Side-chain replacements in a nanobody directed at a CggR domain protein

The target is the CggR N-terminal DNA binding domain-containing protein, modelled with this sequence: MFSSLEEEIELIKRHVTILRLVKELQPVGIIKLSDISGLPQHKVRYSLRILEKKGIIKPSSSGAVITEKAEELLSNLERDIRRIKRELDECLE

The starting nanobody, numbered sequentially and not by an antibody scheme, is: QLQLVESGGGLVQAGGSMRLSCAASRNIEYSPVGWHRQAPGKQRELVAKIYPTKIDYADSVKGRFTISRDNTKNTVYLQMNSLKVEDTAVYYCAAEDVRLNITYWGQGTQVTVSS

The two are predicted to dock like this:
């Protein structure tokens, strides 16, 4: 139960890290994202593919850039995470 | 321009502890930041480096040194425990500005470990 959830949380953390870096550095490619994040290039590539499929980033001639959907996701992120944490805490009582 | 100011160095006895600080003139939250050291007559070597997703340590300091970051103060720290005479060096902070492809260096702070 929890090992599967922990794996999914680790993936979410990686995707959010990459998204924040794209927002800061755009347009930006895999090599620079890997160097800055400390992630291996294959994990960066995977995160970019997932973010692109969800419409959160898009390609450009000079690398990845964010979309309006990225701004919406990031602006709601703290609220959404705090809600999930509160629901998990309820399992303790 | 990014300015880095190291502080916290000085004289300490072997086995002791010391904490170095590297204060940045602007936000470095997403910048890789490293501590390097240079002993007299030797080449500068990486000691510890903090990335957004990982921390790397030189083998010679693993388990004794800890790098950390406080983004509210734009500061990176190096906690040095169980210090050895061979840790004597000038310690430098380095931060990468990836937009400019530039590495900025601080002035260095002397750490002297006496036996």

All structures and changes in binding described here are computed predictions, not measurements.

The first mutant carries T53M in CDR2, where Thr53 lies against target Ser37 and Leu39 and hydrogen-bonds to the Ser37 backbone through both its side chain and its main chain. With T53M, the binder likely ranks far above the starting design, and it becomes the reference, the best design so far and the parent of the next mutant. Met53 keeps the main-chain bond and rests on target Arg14, Thr17 and Leu39. Broader nonpolar contact probably outweighs the lost hydroxyl bond.

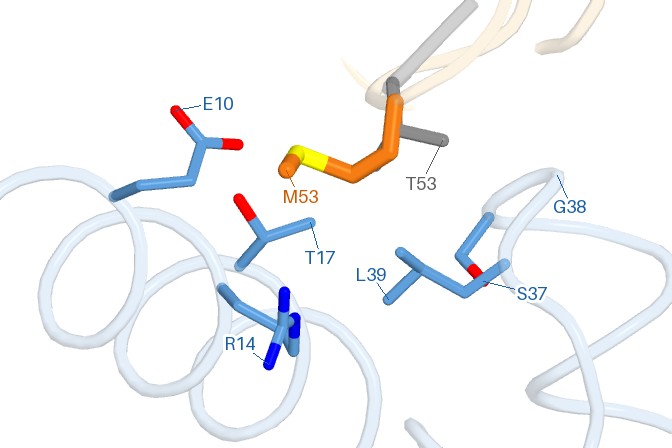
T53M beside target Arg14, Thr17, Ser37 and Leu39, with the old side chain in gray, the new one in orange and target residues in blue. In every panel, a dashed line is a polar contact in that particular model; the text goes by what most predictions agree on, which may be fewer bonds.

P52A alters the adjacent CDR2 proline, which sits against target Ser37. Applied to this binder, it is predicted to be neutral for binding, and the reference is unchanged. Ala52 only grazes target Thr17, Ile36 and Ser37, while binder Tyr30, Met53 and Val98 gain contacts with target Glu24, Ser37 and Lys32, respectively. These may compensate for the missing ring.

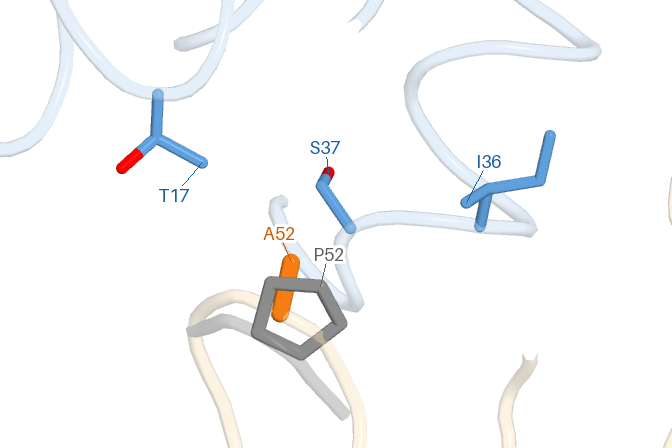
P52A with target Thr17, Ile36 and Ser37.

Y51T/V98Y changes two loops. Tyr51 in CDR2 covers target Ser37 and Gly38, and Val98 in CDR3 meets target Leu25 and Ile36. The binder bearing both replacements is predicted to engage the target far less tightly than the reference, and neither is kept. Thr51 hydrogen-bonds to the target Ser37 backbone but loses the tyrosine's packing. Tyr98 retains the valine's partners and adds hydrogen bonds to target Glu24 and, through its backbone, Lys32. Lost packing at 51 or excess bulk at 98 could be responsible.

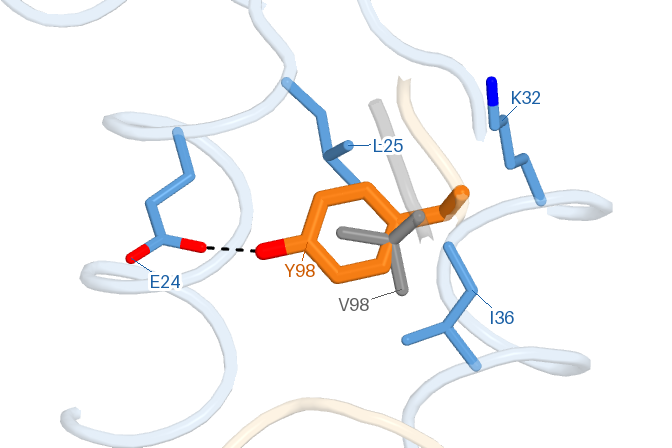
V98Y with target Glu24, Leu25, Lys32 and Ile36.

Y51G removes the side chain that covers target Ser37 and Gly38. With this replacement, the binder likely ranks far below the reference, so Tyr51 stays. The mutant cannot be placed reliably on the target, leaving no contacts to interpret. Glycine plausibly costs packing surface and loosens CDR2.

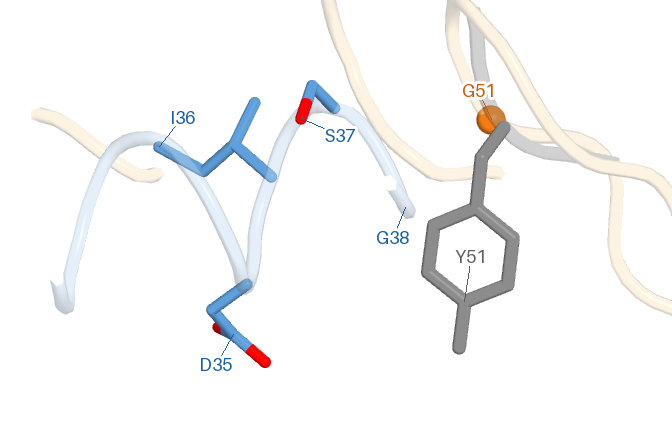
Y51G with target Asp35, Ile36, Ser37 and Gly38.

P52N puts a polar amide where the proline meets target Ser37. It is predicted to be strongly detrimental to binding and is discarded. The modelled binding arrangement is too uncertain to describe. Since alanine is tolerated, a shortage of room seems a likelier cause than loss of the ring.

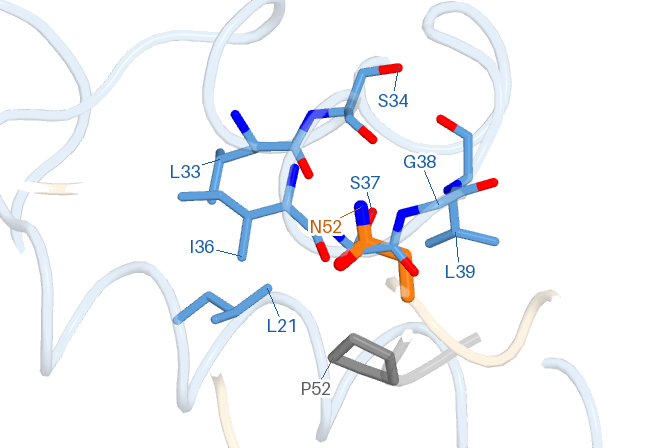
P52N laid onto the reference pose, near target Ile36, Ser37, Gly38 and Leu39.

M53R places a positive charge where methionine lies across target Arg14, Thr17 and Leu39. The binder bearing it is expected to engage the target less tightly than the reference, which keeps Met53. Arg53 preserves the main-chain bond and forms a salt bridge with target Glu10, but it loses the Arg14 contact and approaches the target's positive Lys13. Repulsion and reduced packing probably cost more than the ion pair returns.

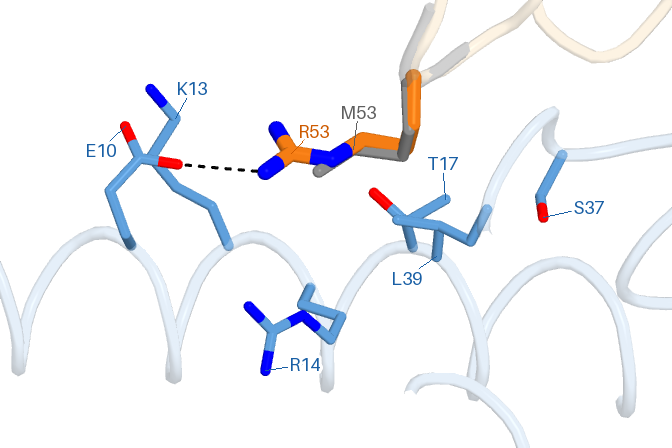
M53R with target Glu10, Lys13, Arg14, Thr17 and Leu39.

Y51N exchanges the ring over target Ser37 and Gly38 for a small amide. With Y51N, the binder likely ranks alongside the reference, and tyrosine is retained. Asn51 still contacts both residues and hydrogen-bonds to the backbone of target Asp35 and Ile36. An amide suits the exposed backbone at a helix end, which may offset its smaller surface.

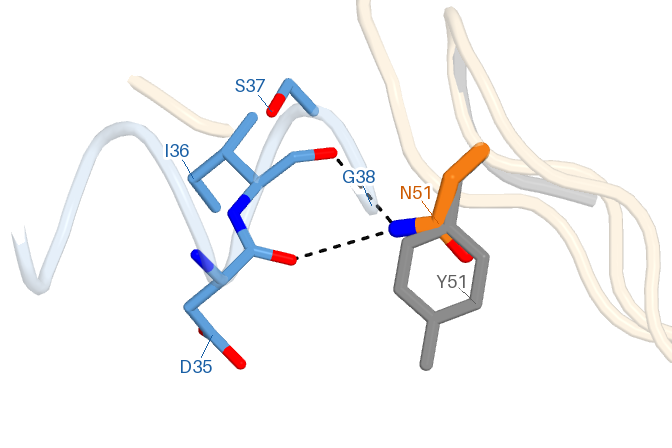
Y51N with target Asp35, Ile36, Ser37 and Gly38.

R99F replaces a CDR3 arginine that leans on target Glu24, forms a salt bridge with it and hydrogen-bonds to its backbone. Applied to this binder, R99F is predicted to be highly detrimental, and it is dropped. Phe99 lies against target Glu24 and Leu25, while binder Met53 and Val98 gain contacts with target Ser37 and Lys32. These apparently cannot make up for trading the glutamate's polar partner for a nonpolar ring.

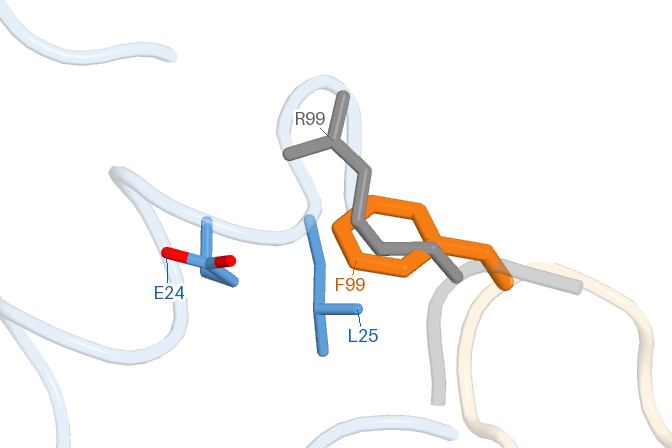
R99F with target Glu24 and Leu25.

Y30D falls in CDR1, where Tyr30 rests on target Arg20 and Leu21 and hydrogen-bonds to the arginine. The mutant is predicted to engage the target less tightly than the reference and is not carried forward. Asp30 touches only Leu21, and it is binder Glu29 that forms a salt bridge with target Arg20. Reduced contact with the target helix may account for the decline.

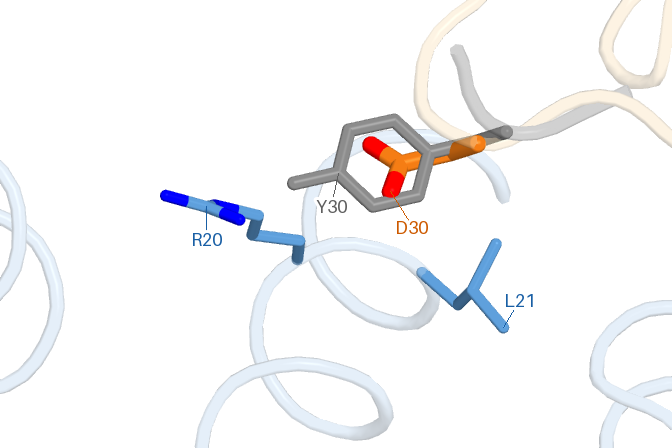
Y30D with target Arg20 and Leu21.

P52L substitutes a larger hydrophobic residue for the proline against target Ser37. With P52L, the binder likely ranks far below the reference, and Pro52 remains. No dependable model of the complex emerges. Leucine and asparagine differ in polarity yet fare alike, which suggests a size limit here.

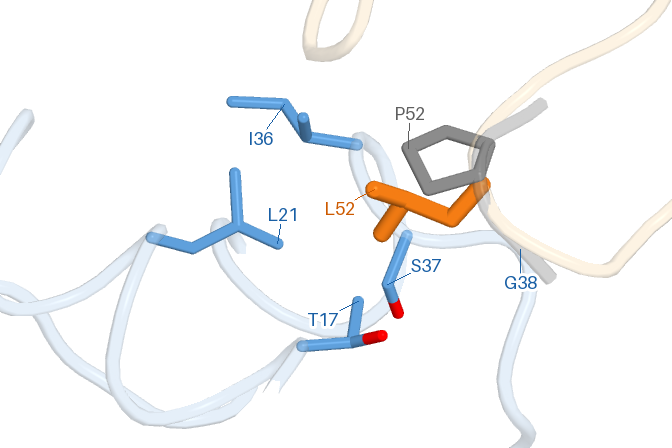
P52L laid onto the reference pose, near target Thr17, Leu21, Ile36 and Ser37.

E96L changes a CDR3 glutamate that has no persistent contact with the target. It is predicted to be beneficial for binding, and T53M/E96L becomes the reference. Leu96 merely brushes target Ile36, so direct contact explains little. Removing a charge near a hydrophobic surface, or settling the loop, may contribute.

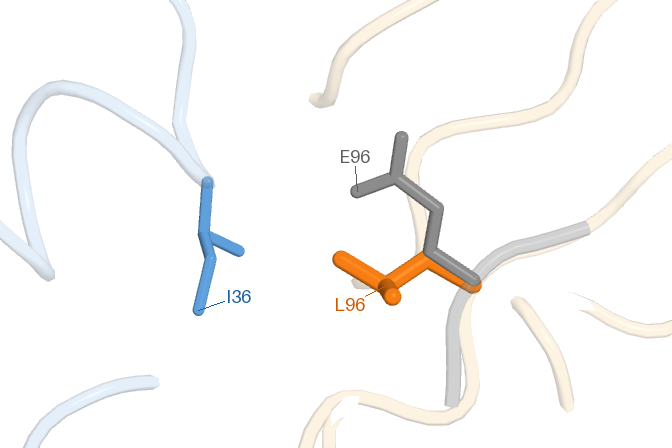
E96L with target Ile36.

Y30D is next made in the Leu96 background, where Tyr30 contacts target Thr17, Arg20 and Leu21 and hydrogen-bonds to Arg20. The binder bearing it is expected to engage the target about as tightly as the reference, which is retained. Asp30 now touches both Arg20 and Leu21, although it lies near the like-charged target Glu24. Binder Glu29 again pairs with Arg20, and binder Val98 reaches Glu24 while Arg99 loses its salt bridge to that residue. The cost of a replacement thus appears to depend on the surrounding sequence.

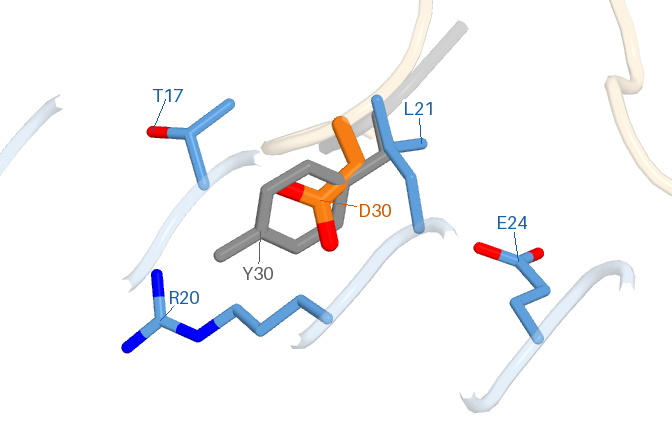
Y30D with target Thr17, Arg20, Leu21 and Glu24.

V98I adds one carbon to the CDR3 side chain that meets target Leu25 and Ile36. With V98I, the binder likely ranks above the reference, and it takes over that role. Ile98 keeps both partners and extends to target Glu24. It probably fills this hydrophobic patch more completely while preserving the branched shape of valine.

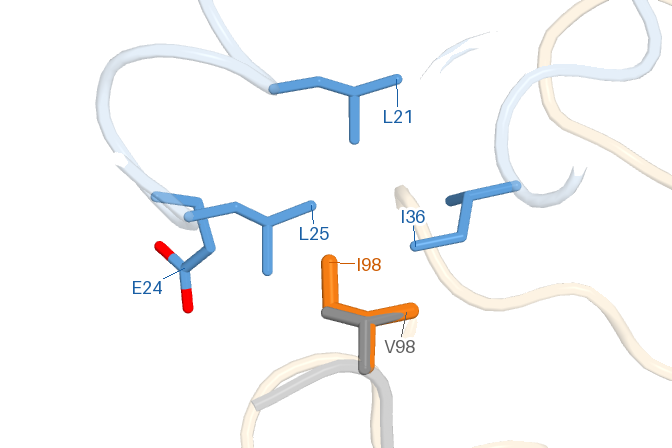
V98I with target Leu21, Glu24, Leu25 and Ile36.

I98F sets an aromatic ring where isoleucine touches target Glu24, Leu25 and Ile36. Applied to this binder, it is predicted to be detrimental, so Ile98 stays. Phe98 keeps those contacts and adds target Leu21, so the contacts alone do not explain the result. A rigid ring may fit the patch poorly, which would also be consistent with the double mutant containing Tyr98.

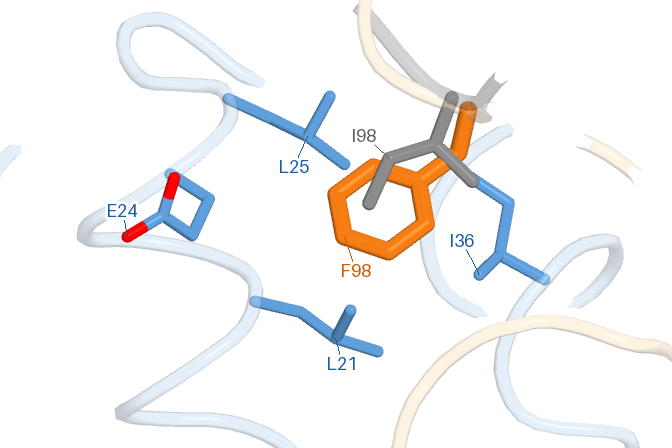
I98F with target Leu21, Glu24, Leu25 and Ile36.

M53E brings a negative charge to the methionine's site on target Arg14, Thr17 and Leu39. The mutant is predicted to hold the target less tightly than the reference and is set aside. Glu53 keeps the main-chain bond, contacts target Thr17, Ser37 and Leu39, and hydrogen-bonds to Thr17, but it neither lies against Arg14 nor pairs with it. With both charges disfavored, the site seems to prefer a long, neutral chain.

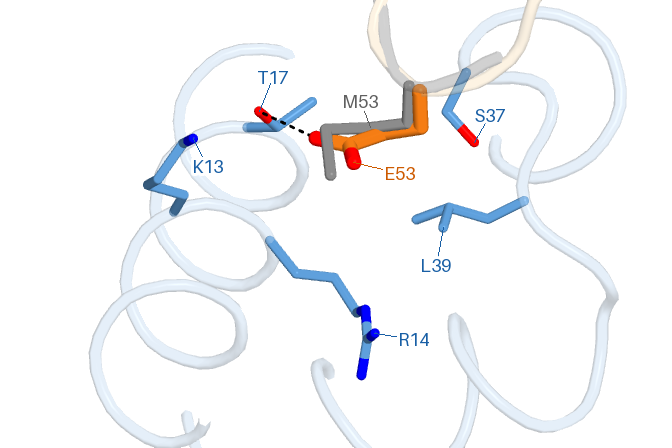
M53E with target Lys13, Arg14, Thr17, Ser37 and Leu39.

Y30L/R99K replaces both the tyrosine on target Arg20 and Leu21 and the arginine paired with target Glu24. With these replacements, the binder likely ranks above the reference, and both are carried forward. Leu30 keeps the tyrosine's packing without its hydrogen bond, and binder Glu29 forms a salt bridge with Arg20. Lys99 only skims target Glu24 and Leu25, and binder Ile98 loses contact with Glu24. The CDR1 arrangement is a plausible source of the gain, but neither replacement is tested alone.

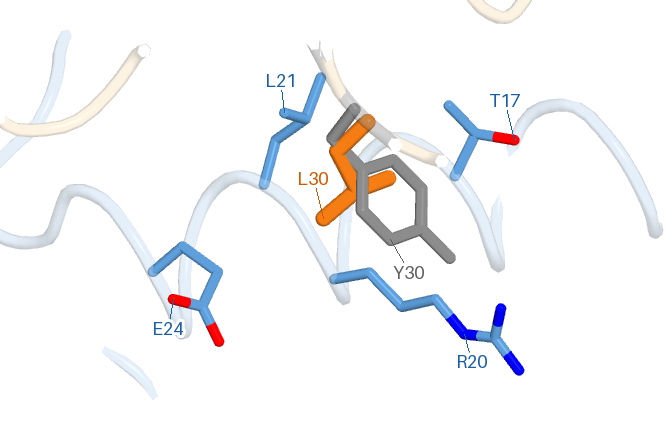
Y30L with target Thr17, Arg20, Leu21 and Glu24.

L30W enlarges the residue lying on target Arg20 and Leu21. It is predicted to be detrimental to binding, and Leu30 is kept. Trp30 touches both and reaches target Thr17, but binder Glu29 loses its salt bridge with Arg20. That bridge appears with leucine or aspartate at position 30 and with neither aromatic residue, suggesting that a large ring obstructs it.

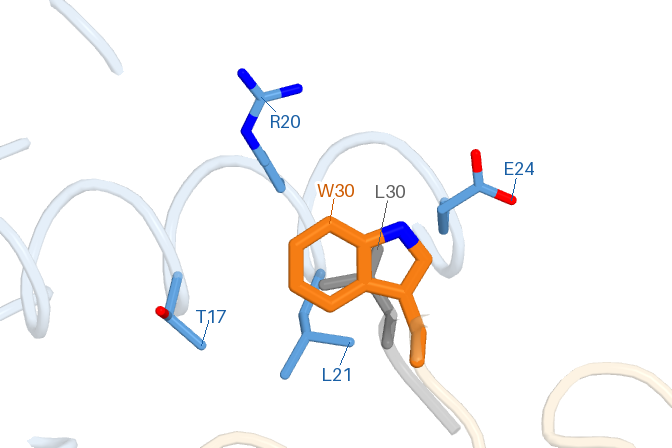
L30W with target Thr17, Arg20, Leu21 and Glu24.

Y51N is made again in the current reference, whose Tyr51 still covers target Ser37 and Gly38. The binder bearing it is expected to engage the target about as tightly as the reference, so tyrosine remains. Asn51 once more keeps those contacts and hydrogen-bonds to the backbone of target Asp35 and Ile36, supporting the idea that polar bonds can stand in for the ring.

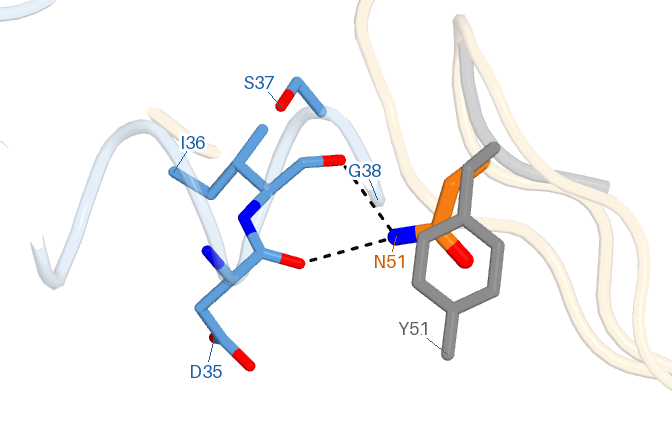
Y51N beside target Asp35, Ile36, Ser37 and Gly38.

The best design overall carries Y30L/T53M/E96L/V98I/R99K. Its interface is modelled with confidence, and its predicted binding is far better than that of the start. Its sequence is: QLQLVESGGGLVQAGGSMRLSCAASRNIELSPVGWHRQAPGKQRELVAKIYPMKIDYADSVKGRFTISRDNTKNTVYLQMNSLKVEDTAVYYCAALDIKLNITYWGQGTQVTVSS

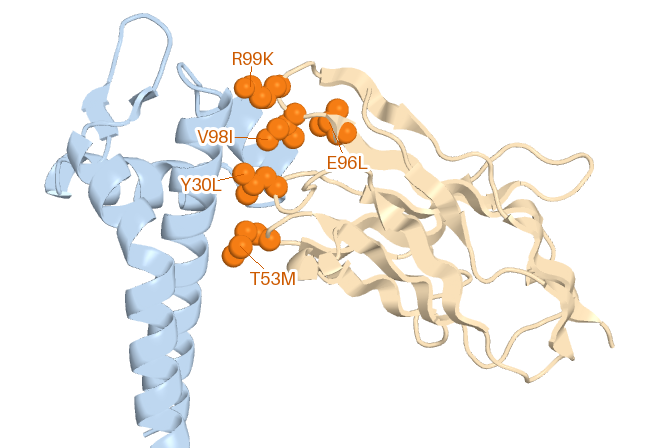
The final complex, with the target in pale blue, the binder in pale orange and the side chains that differ from the start as orange spheres.

The predictions favor a binder whose CDR2 fits closely around target Ser37, Gly38 and Leu39. Binder position 53 does best with methionine, long and uncharged, which reaches target Arg14 and Thr17 while its backbone bonds to Ser37. Position 52 needs a small residue, proline or alanine, and position 51 accepts tyrosine or asparagine, both of which cover Ser37 and Gly38. Binder Pro32 and Lys54 touch target Ile36 and Gly38, respectively, but are never varied.

In the other loops, the predictions favor aliphatic side chains of moderate size: isoleucine at 98 against target Leu25 and Ile36, leucine over glutamate at 96, and leucine at 30 against target Arg20 and Leu21, with binder Glu29 paired to the arginine. Leu30 is supported as a gain over tyrosine only together with Lys99, and a positive residue at 99 seems to suit the neighborhood of target Glu24 even without a salt bridge. The predictions disfavor glycine at 51, larger residues at 52, either charge at 53, tryptophan at 30 and phenylalanine at 98 or 99, even where the larger side chain touches more of the target.